User: The target is the C-terminal domain-containing protein of the Activator of Hsp90 ATPase homologue 1/2-like family, from Bacteroidota.

Target sequence: MTQIQVTANIQASIQQVWDCWTQAEHVKHWNFASEDWHCPEAQNTLKEGKEFHYTMAAKDGSFSFDFWGTFTQIDPLKNLEITLGDGRRVSVQFVTEGEGVWVKESFEPESQNPEEMQKMGWQMILDNFKKYVESIS

Starting binder: DFRELYKKLDYLFKIFRKLVKEGKATPESIEKILEETSEVITEIFEKYEKAKNKSSPESKEKEKEAEKYLKKYFMAQAAIENTFRQVRRKENR

Co-folded model of the target and the binder:
């Protein structure tokens, strides 16, 4: 399967990066691509076989959807494997390097839109994650 | 020209929002909108790619404009895709 990777170097501890990625109260602050959207509700059970559900919504009320998936493998502080609700696989690696953490997120693209546009959008969300984590660290 | 592409995309998103709000989102109506929005987005992306391959001030301006719109519409397009899959799942029950 072809996968697309986005990456960011986060200047924070591995524990902070992991907590911000995996705890729903943190996810609400970063899981959107642009400021005219937000994530008003998030829930998950961080356990293999269990689901996450993050509501993605336009702030003006024009759009809303459930971004959801299942954790298929959890290696604390190192790796998450996910199957999204539509069957696409996602892998998130956390690699400590010096005083920072590389987050490497790989995803299977959907077939309707250009792959580079999808990469751009997933990178925007990951960059928003970096901004959030560094703002509270 | 990006202007006509943006107008068409905004129009298609308005149609989508209206269908969902009025409870008229069917597999056929959402699939058509998804196909049409994807076509417009692909054309914007092609112009973006061409602009990236040139180094003139005009090409950089076109690149920034296309990037702005791709960023603006990424989440909205994801909403259409999600709605399509949701509607199909209900029909296939």
């Amino acid at each position: 399967m072809t996968q697309i990777q986005v990456t960011a170097n986060i200047q924070a501890s591995i524990q902070q990066v992991w907590d911000c990625w995996t705890q729903a109260e943190h996810v609400k602050h970063w899981n959107f691509a642009s400021e005219d959207w937000h994530c008003p509700e998030a829930q998950n059970t961080l356990k293999e076989g269990k689901e996450f559900h993050y509501t993605m919504a336009a702030k003006d009320g024009s759009f809303s959807f459930d971004f959801w998936g299942t954790f298929t493998q959890i290696d604390p502080l190192k790796n998450l494997e996910i199957t999204l609700g539509d069957g696409r696989r996602v892998s998130v690696q956390f690699v400590t390097e010096g005083e920072g953490v590389w987050v490497k997120e790989s995803f299977e693209p959907e077939s309707q839109n250009p792959e580079e546009m999808q990469k751009m959008g997933w990178q925007m969300i990951l960059d928003n994650f970096k901004k959030y984590v560094e703002s509270i660290s | 020209d990006f202007r006509e592409l943006y107008k068409k995309l905004d129009y298609l998103f308005k149609i989508f929002r209206k269908l969902v709000k009025e409870g008229k989102a069917t597999p056929e109506s959402i699939e058509k909108i998804l196909e049409e929005t994807s076509e417009v987005i692909t054309e914007i992306f092609e112009k973006y790619e061409k602009a990236k391959n040139k180094s003139s001030p005009e090409s950089k301006e076109k690149e920034k404009e296309a990037e702005k719109y791709l960023k603006k519409y990424f989440m909205a397009q994801a909403a259409i895709e999600n709605t399509f899959r949701q509607v199909r799942r209900k029909e296939n029950r």

What is the site like?

Advisor: The target offers greasy side chains on strands (Phe63, Phe65, Phe67) and a helix (Met117, Met120, Met124), with loops supplying Trp37, Asp86, Glu110 and Asn113. The binder has three helices. All structures and binding effects here are computed, not measured. Each round edits the parent, the best binder so far.

User: What happens with glutamate 67 to alanine and glutamate 81 to proline?

Advisor: Predicted binding is greatly reduced. Both sit in helix 3. Ala67 only grazes target Met120, and Pro81 gives up glutamate's contacts with target Glu110 and Asn113. Proline may also distort the helix.

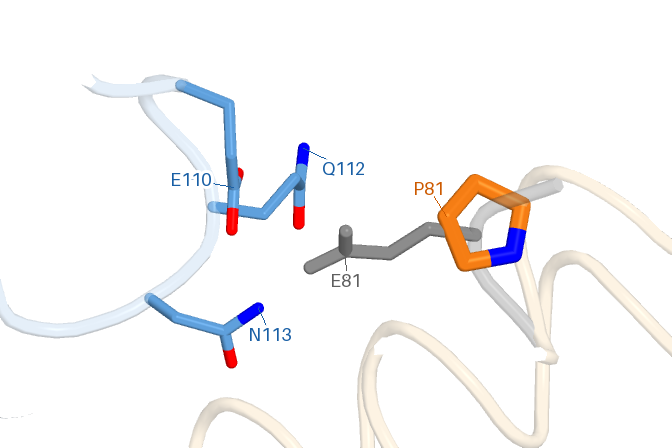
Glutamate 81 to proline, old side chain gray and new orange, with target Glu110, Gln112 and Asn113 in blue. The close-ups each come from a single predicted structure, whose polar contacts are dashed; a bond that most other predictions lack is treated as absent in the text.

User: Alanine 76 to methionine, with glutamate 81 to histidine?

Advisor: The pair is predicted to be harmless. Position 76, also in helix 3, trades target Phe63 for Trp37, while position 81 shifts its hydrogen bond from target Asn113 to Gln112. The parent stays.

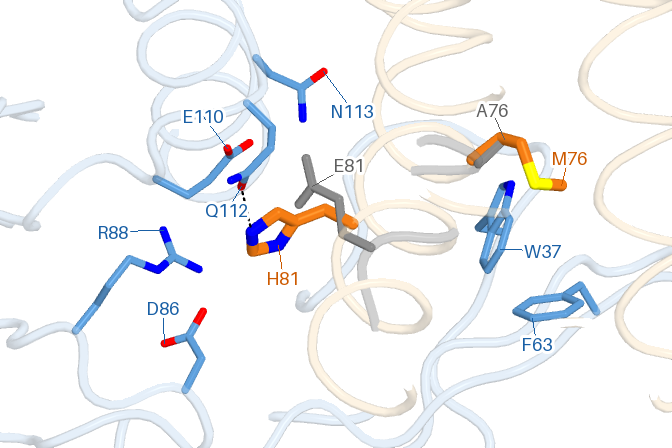
Alanine 76 to methionine and glutamate 81 to histidine, with target Trp37, Phe63 and Gln112.

User: Methionine 75 to arginine and alanine 76 to valine?

Advisor: This ranks far worse. Met75 nestles among target Ala33, Trp37, Met56 and Phe65. Arginine keeps only Met56 of these, reaching Asn31 and Ile125 instead, while Val76 adds Trp37. A charge probably suits this greasy pocket poorly.

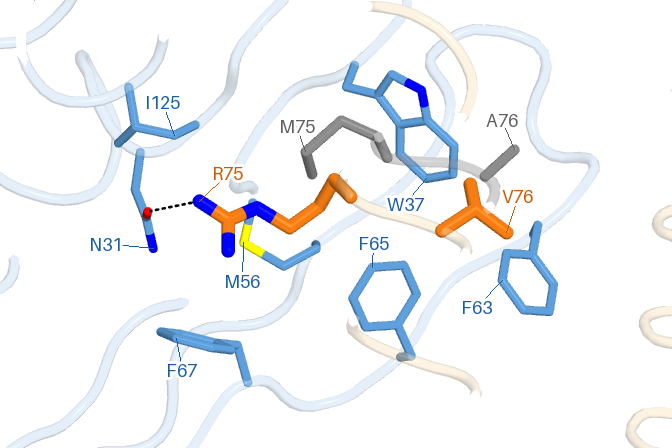
Methionine 75 to arginine and alanine 76 to valine, with target Asn31, Trp37 and Met56.

User: Alanine 78 to methionine, plus arginine 85 to asparagine?

Advisor: This is predicted to bind more tightly and becomes the parent. Along helix 3, Met78 reaches beyond target Phe65 to Phe67, plausibly filling hydrophobic space. Asn85 loses a salt bridge to target Asp86 but removes a positive charge near target Arg88. Either edit could be responsible.

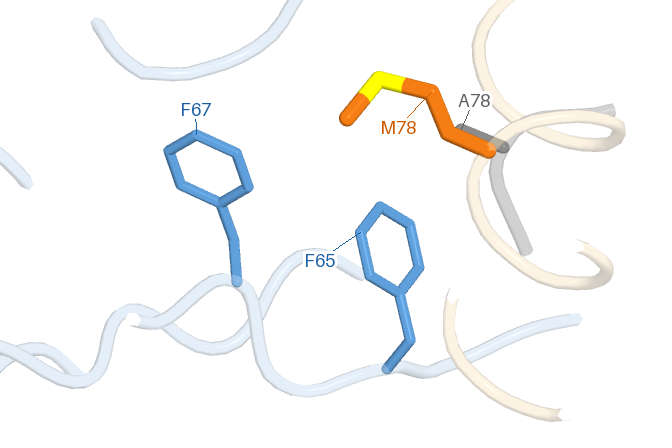
Alanine 78 to methionine, with target Phe65 and Phe67.

User: Alanine 79 to leucine and glutamate 81 to leucine?

Advisor: They rank worse. Leu79 adds target Trp37 to alanine's Phe63 and Phe65, but binder Phe13 loses target Phe63, perhaps through crowding. Leu81 cannot hydrogen-bond to target Asn113.

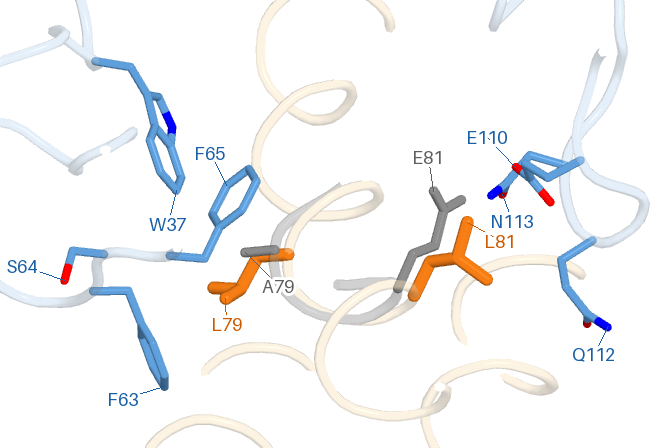
Alanine 79 and glutamate 81 to leucine, with target Trp37, Phe63 and Asn113.

User: Alanine 76 to tyrosine, with asparagine 82 to leucine?

Advisor: Predicted binding is reduced. Tyr76 leaves target Phe63 for Trp37 and a hydrogen bond to Ser62. Leu82, in helix 3, keeps target Phe65 but brings a nonpolar group against charged Asp86, a possible mismatch.

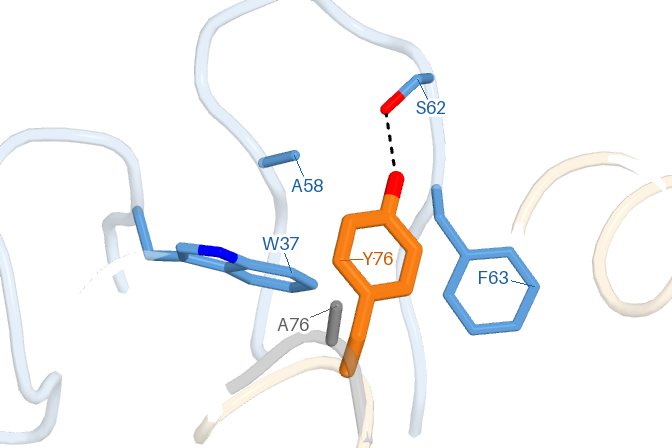
Alanine 76 to tyrosine, with target Trp37, Ser62 and Phe63.

User: Lysine 71 to glutamine and asparagine 82 to alanine?

Advisor: Predicted binding is essentially unchanged, so the parent stays. These helix 3 positions still touch target Met124 and Phe65, respectively, suggesting neither original polar tip is essential.

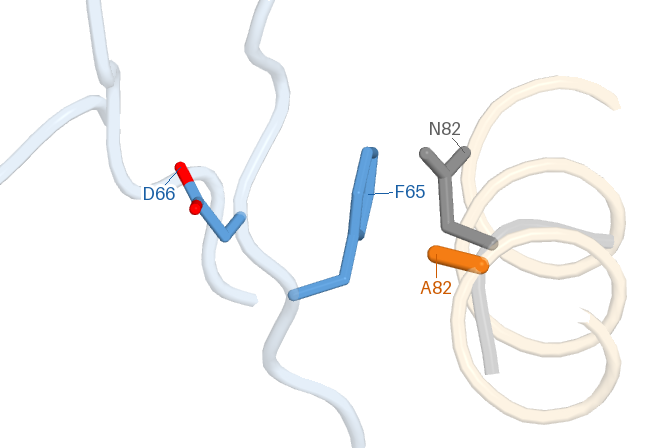
Asparagine 82 to alanine, with target Phe65 and Asp66.

User: Tyrosine 6 to leucine, with asparagine 82 to arginine?

Advisor: Predicted binding is improved, making this the parent. Arg82 keeps target Phe65 and forms a salt bridge with Asp86, despite nearby Arg88. Binder Lys52 also pairs with target Glu116. Position 6, in helix 1, has no lasting target contact either way, so arginine is the likelier contributor.

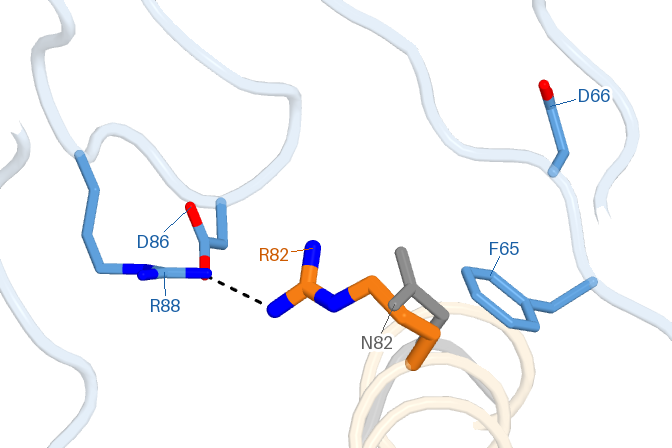
Asparagine 82 to arginine, with target Phe65, Asp86 and Arg88.

User: Methionine 75 to valine and glutamate 81 to arginine?

Advisor: Expect a weaker binder. Shorter Val75 loses target Ala33 and may underfill the pocket. Arg81 turns repulsion from target Glu110 into a salt bridge, but approaches positive Arg88.

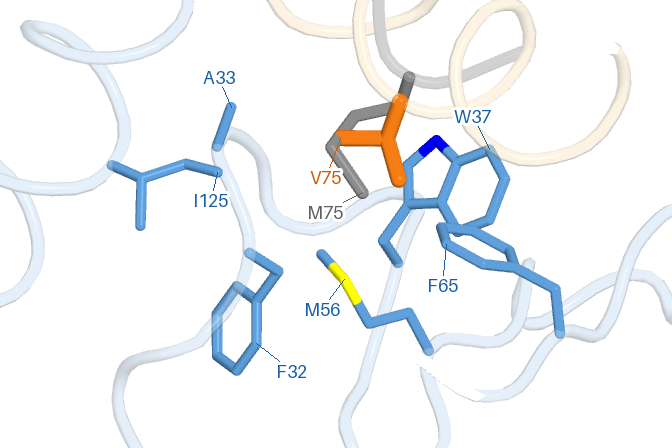
Methionine 75 to valine, with target Ala33, Trp37, Met56 and Phe65.

User: Phenylalanine 16 to leucine, with glutamate 81 to histidine?

Advisor: These are predicted to be very harmful. Phe16, in helix 1, rests against target Phe63, which leucine scarcely reaches. His81 hydrogen-bonds to target Gln112. Since histidine was tolerated in an earlier pairing, the missing ring is the stronger suspect.

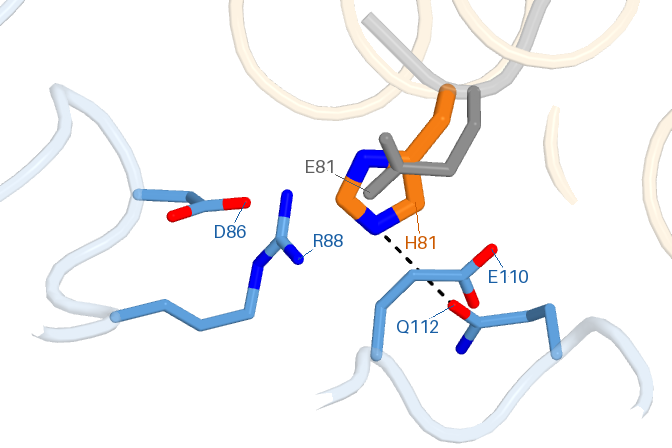
Glutamate 81 to histidine, with target Glu110 and Gln112.

User: Lysine 72 to glycine, again with glutamate 81 to histidine?

Advisor: This ranks worse. His81 again bonds to target Gln112. Lys72 has no persistent target contact, and glycine merely brushes target Ser34 and Trp37. Glycine's flexibility may loosen helix 3.

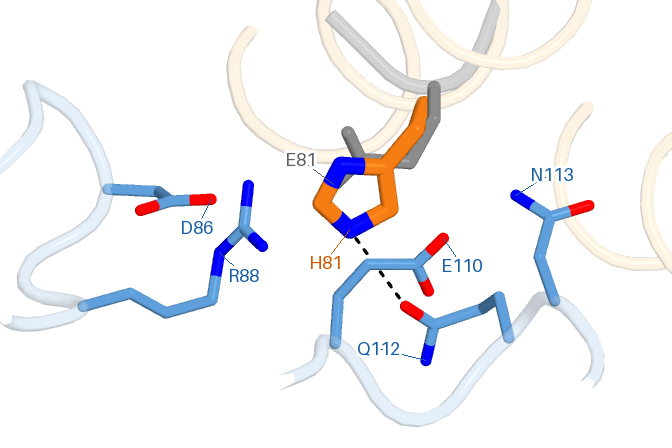
Glutamate 81 to histidine, with target Glu110, Gln112 and Asn113.

User: Glutamate 67 to valine and phenylalanine 74 to lysine?

Advisor: The design is predicted to bind much more weakly. Phe74, in helix 3, lies against target Gly121, Trp122 and Met124, while lysine touches only Met117. Val67 loses target Met120. Replacing a broad ring with a charge likely spoils the fit.

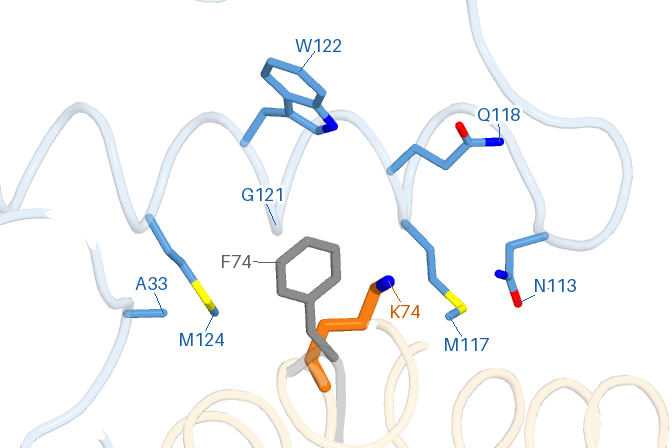
Phenylalanine 74 to lysine, with target Met117, Gly121, Trp122 and Met124.

User: Glutamate 31 to serine, with lysine 72 to glycine?

Advisor: Predicted binding is reduced. Position 31, in helix 2, stays clear of the target, and Gly72 again skims target Ser34 and Trp37. These contacts explain little, though helix loosening would fit both glycine rounds.

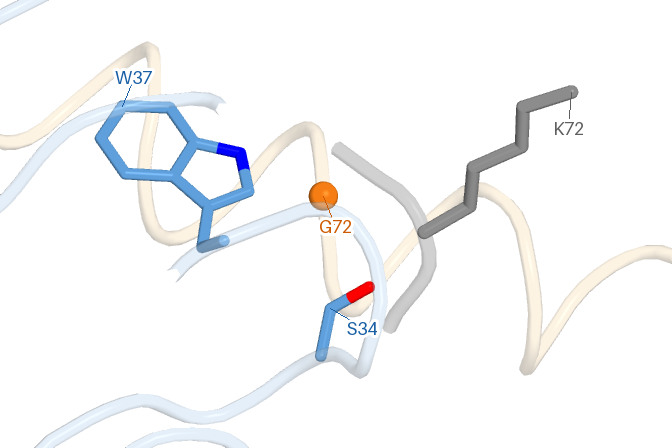
Lysine 72 to glycine, with target Ser34 and Trp37.

User: Alanine 79 to methionine and arginine 82 to asparagine?

Advisor: The pair is predicted to be harmful. Asn82 keeps target Phe65 but forfeits the Asp86 salt bridge. Met79, like leucine before, adds target Trp37 without evident benefit.

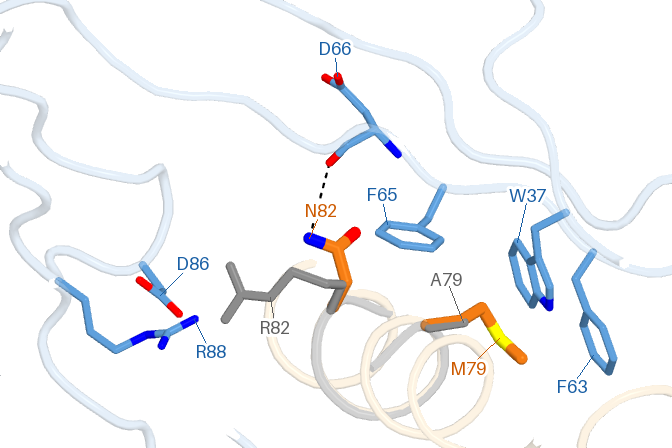
Alanine 79 to methionine and arginine 82 to asparagine, with target Trp37, Phe65 and Asp86.

User: Phenylalanine 13 to leucine and alanine 76 to leucine?

Advisor: They rank far worse. Leu13, in helix 1, and Leu76 both still touch target Phe63, and Leu76 adds Trp37. Binder Lys52 loses its bridge to target Glu116, but the contacts hardly explain so large a drop.

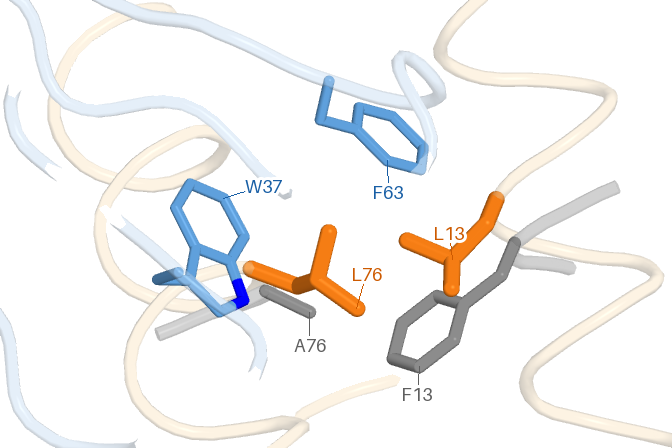
Phenylalanine 13 and alanine 76 to leucine, with target Trp37 and Phe63.

User: Serine 38 to aspartate, with arginine 82 to tyrosine?

Advisor: This is expected to be a weaker binder. In helix 2, Asp38 touches target Gln112 and still bonds to Asn113, through its backbone. Tyr82 gains target Phe67 and a hydrogen bond to Arg88, which may not repay the lost Asp86 salt bridge.

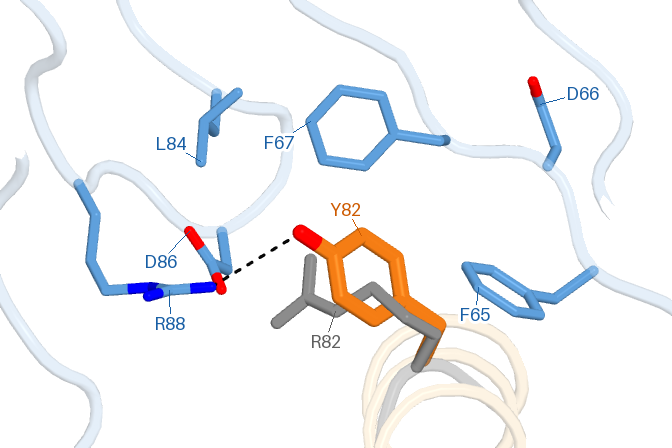
Arginine 82 to tyrosine, with target Phe67, Asp86 and Arg88.

User: Glutamate 67 to aspartate and arginine 89 to lysine?

Advisor: Predicted binding is reduced. Lys89, late in helix 3, preserves arginine's hydrogen bond to the backbone of target Gly85. Shorter Asp67 hardly reaches target Met120, hinting that length matters there.

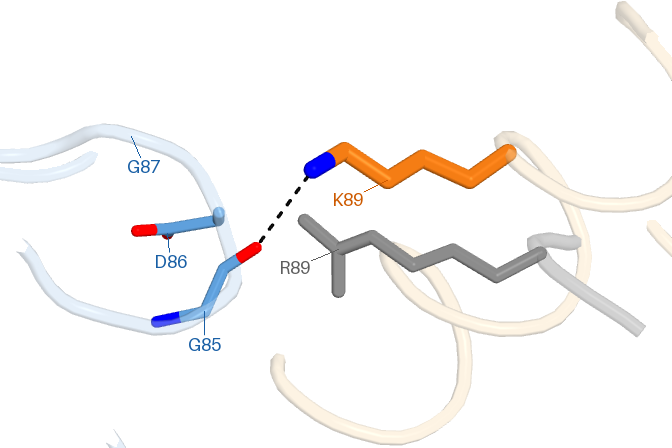
Arginine 89 to lysine, with target Gly85 and Asp86.

User: Which design is best overall?

Advisor: The one carrying tyrosine 6 to leucine, alanine 78 to methionine, asparagine 82 to arginine and arginine 85 to asparagine. It ranks far better than the start, with a confidently predicted interface.

Final binder: DFRELLKKLDYLFKIFRKLVKEGKATPESIEKILEETSEVITEIFEKYEKAKNKSSPESKEKEKEAEKYLKKYFMAQMAIERTFNQVRRKENR

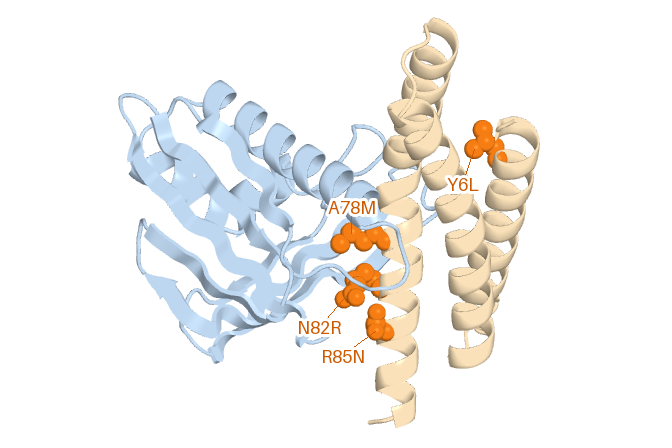
The final complex, target pale blue and binder pale orange, with side chains that differ from the start as orange spheres.

User: What does this target want from a binder?

Advisor: Because the edits come in pairs, individual preferences are inferences. The predictions favor a hydrophobic core: binder rings at 13 and 16 against target Phe63, a ring at 74 against the target helix, and flexible methionines at 75 and 78 around target Phe65. At the edges, they favor arginine at 82 for target Asp86 and a long side chain at 67 for target Met120.

Alanine suffices at binder positions 76 and 79, where no round with added bulk ranks better, and nothing tried at 81 clearly beats glutamate. The predictions argue against charges at 74 or 75, smaller side chains in the core, and glycine or proline within helix 3.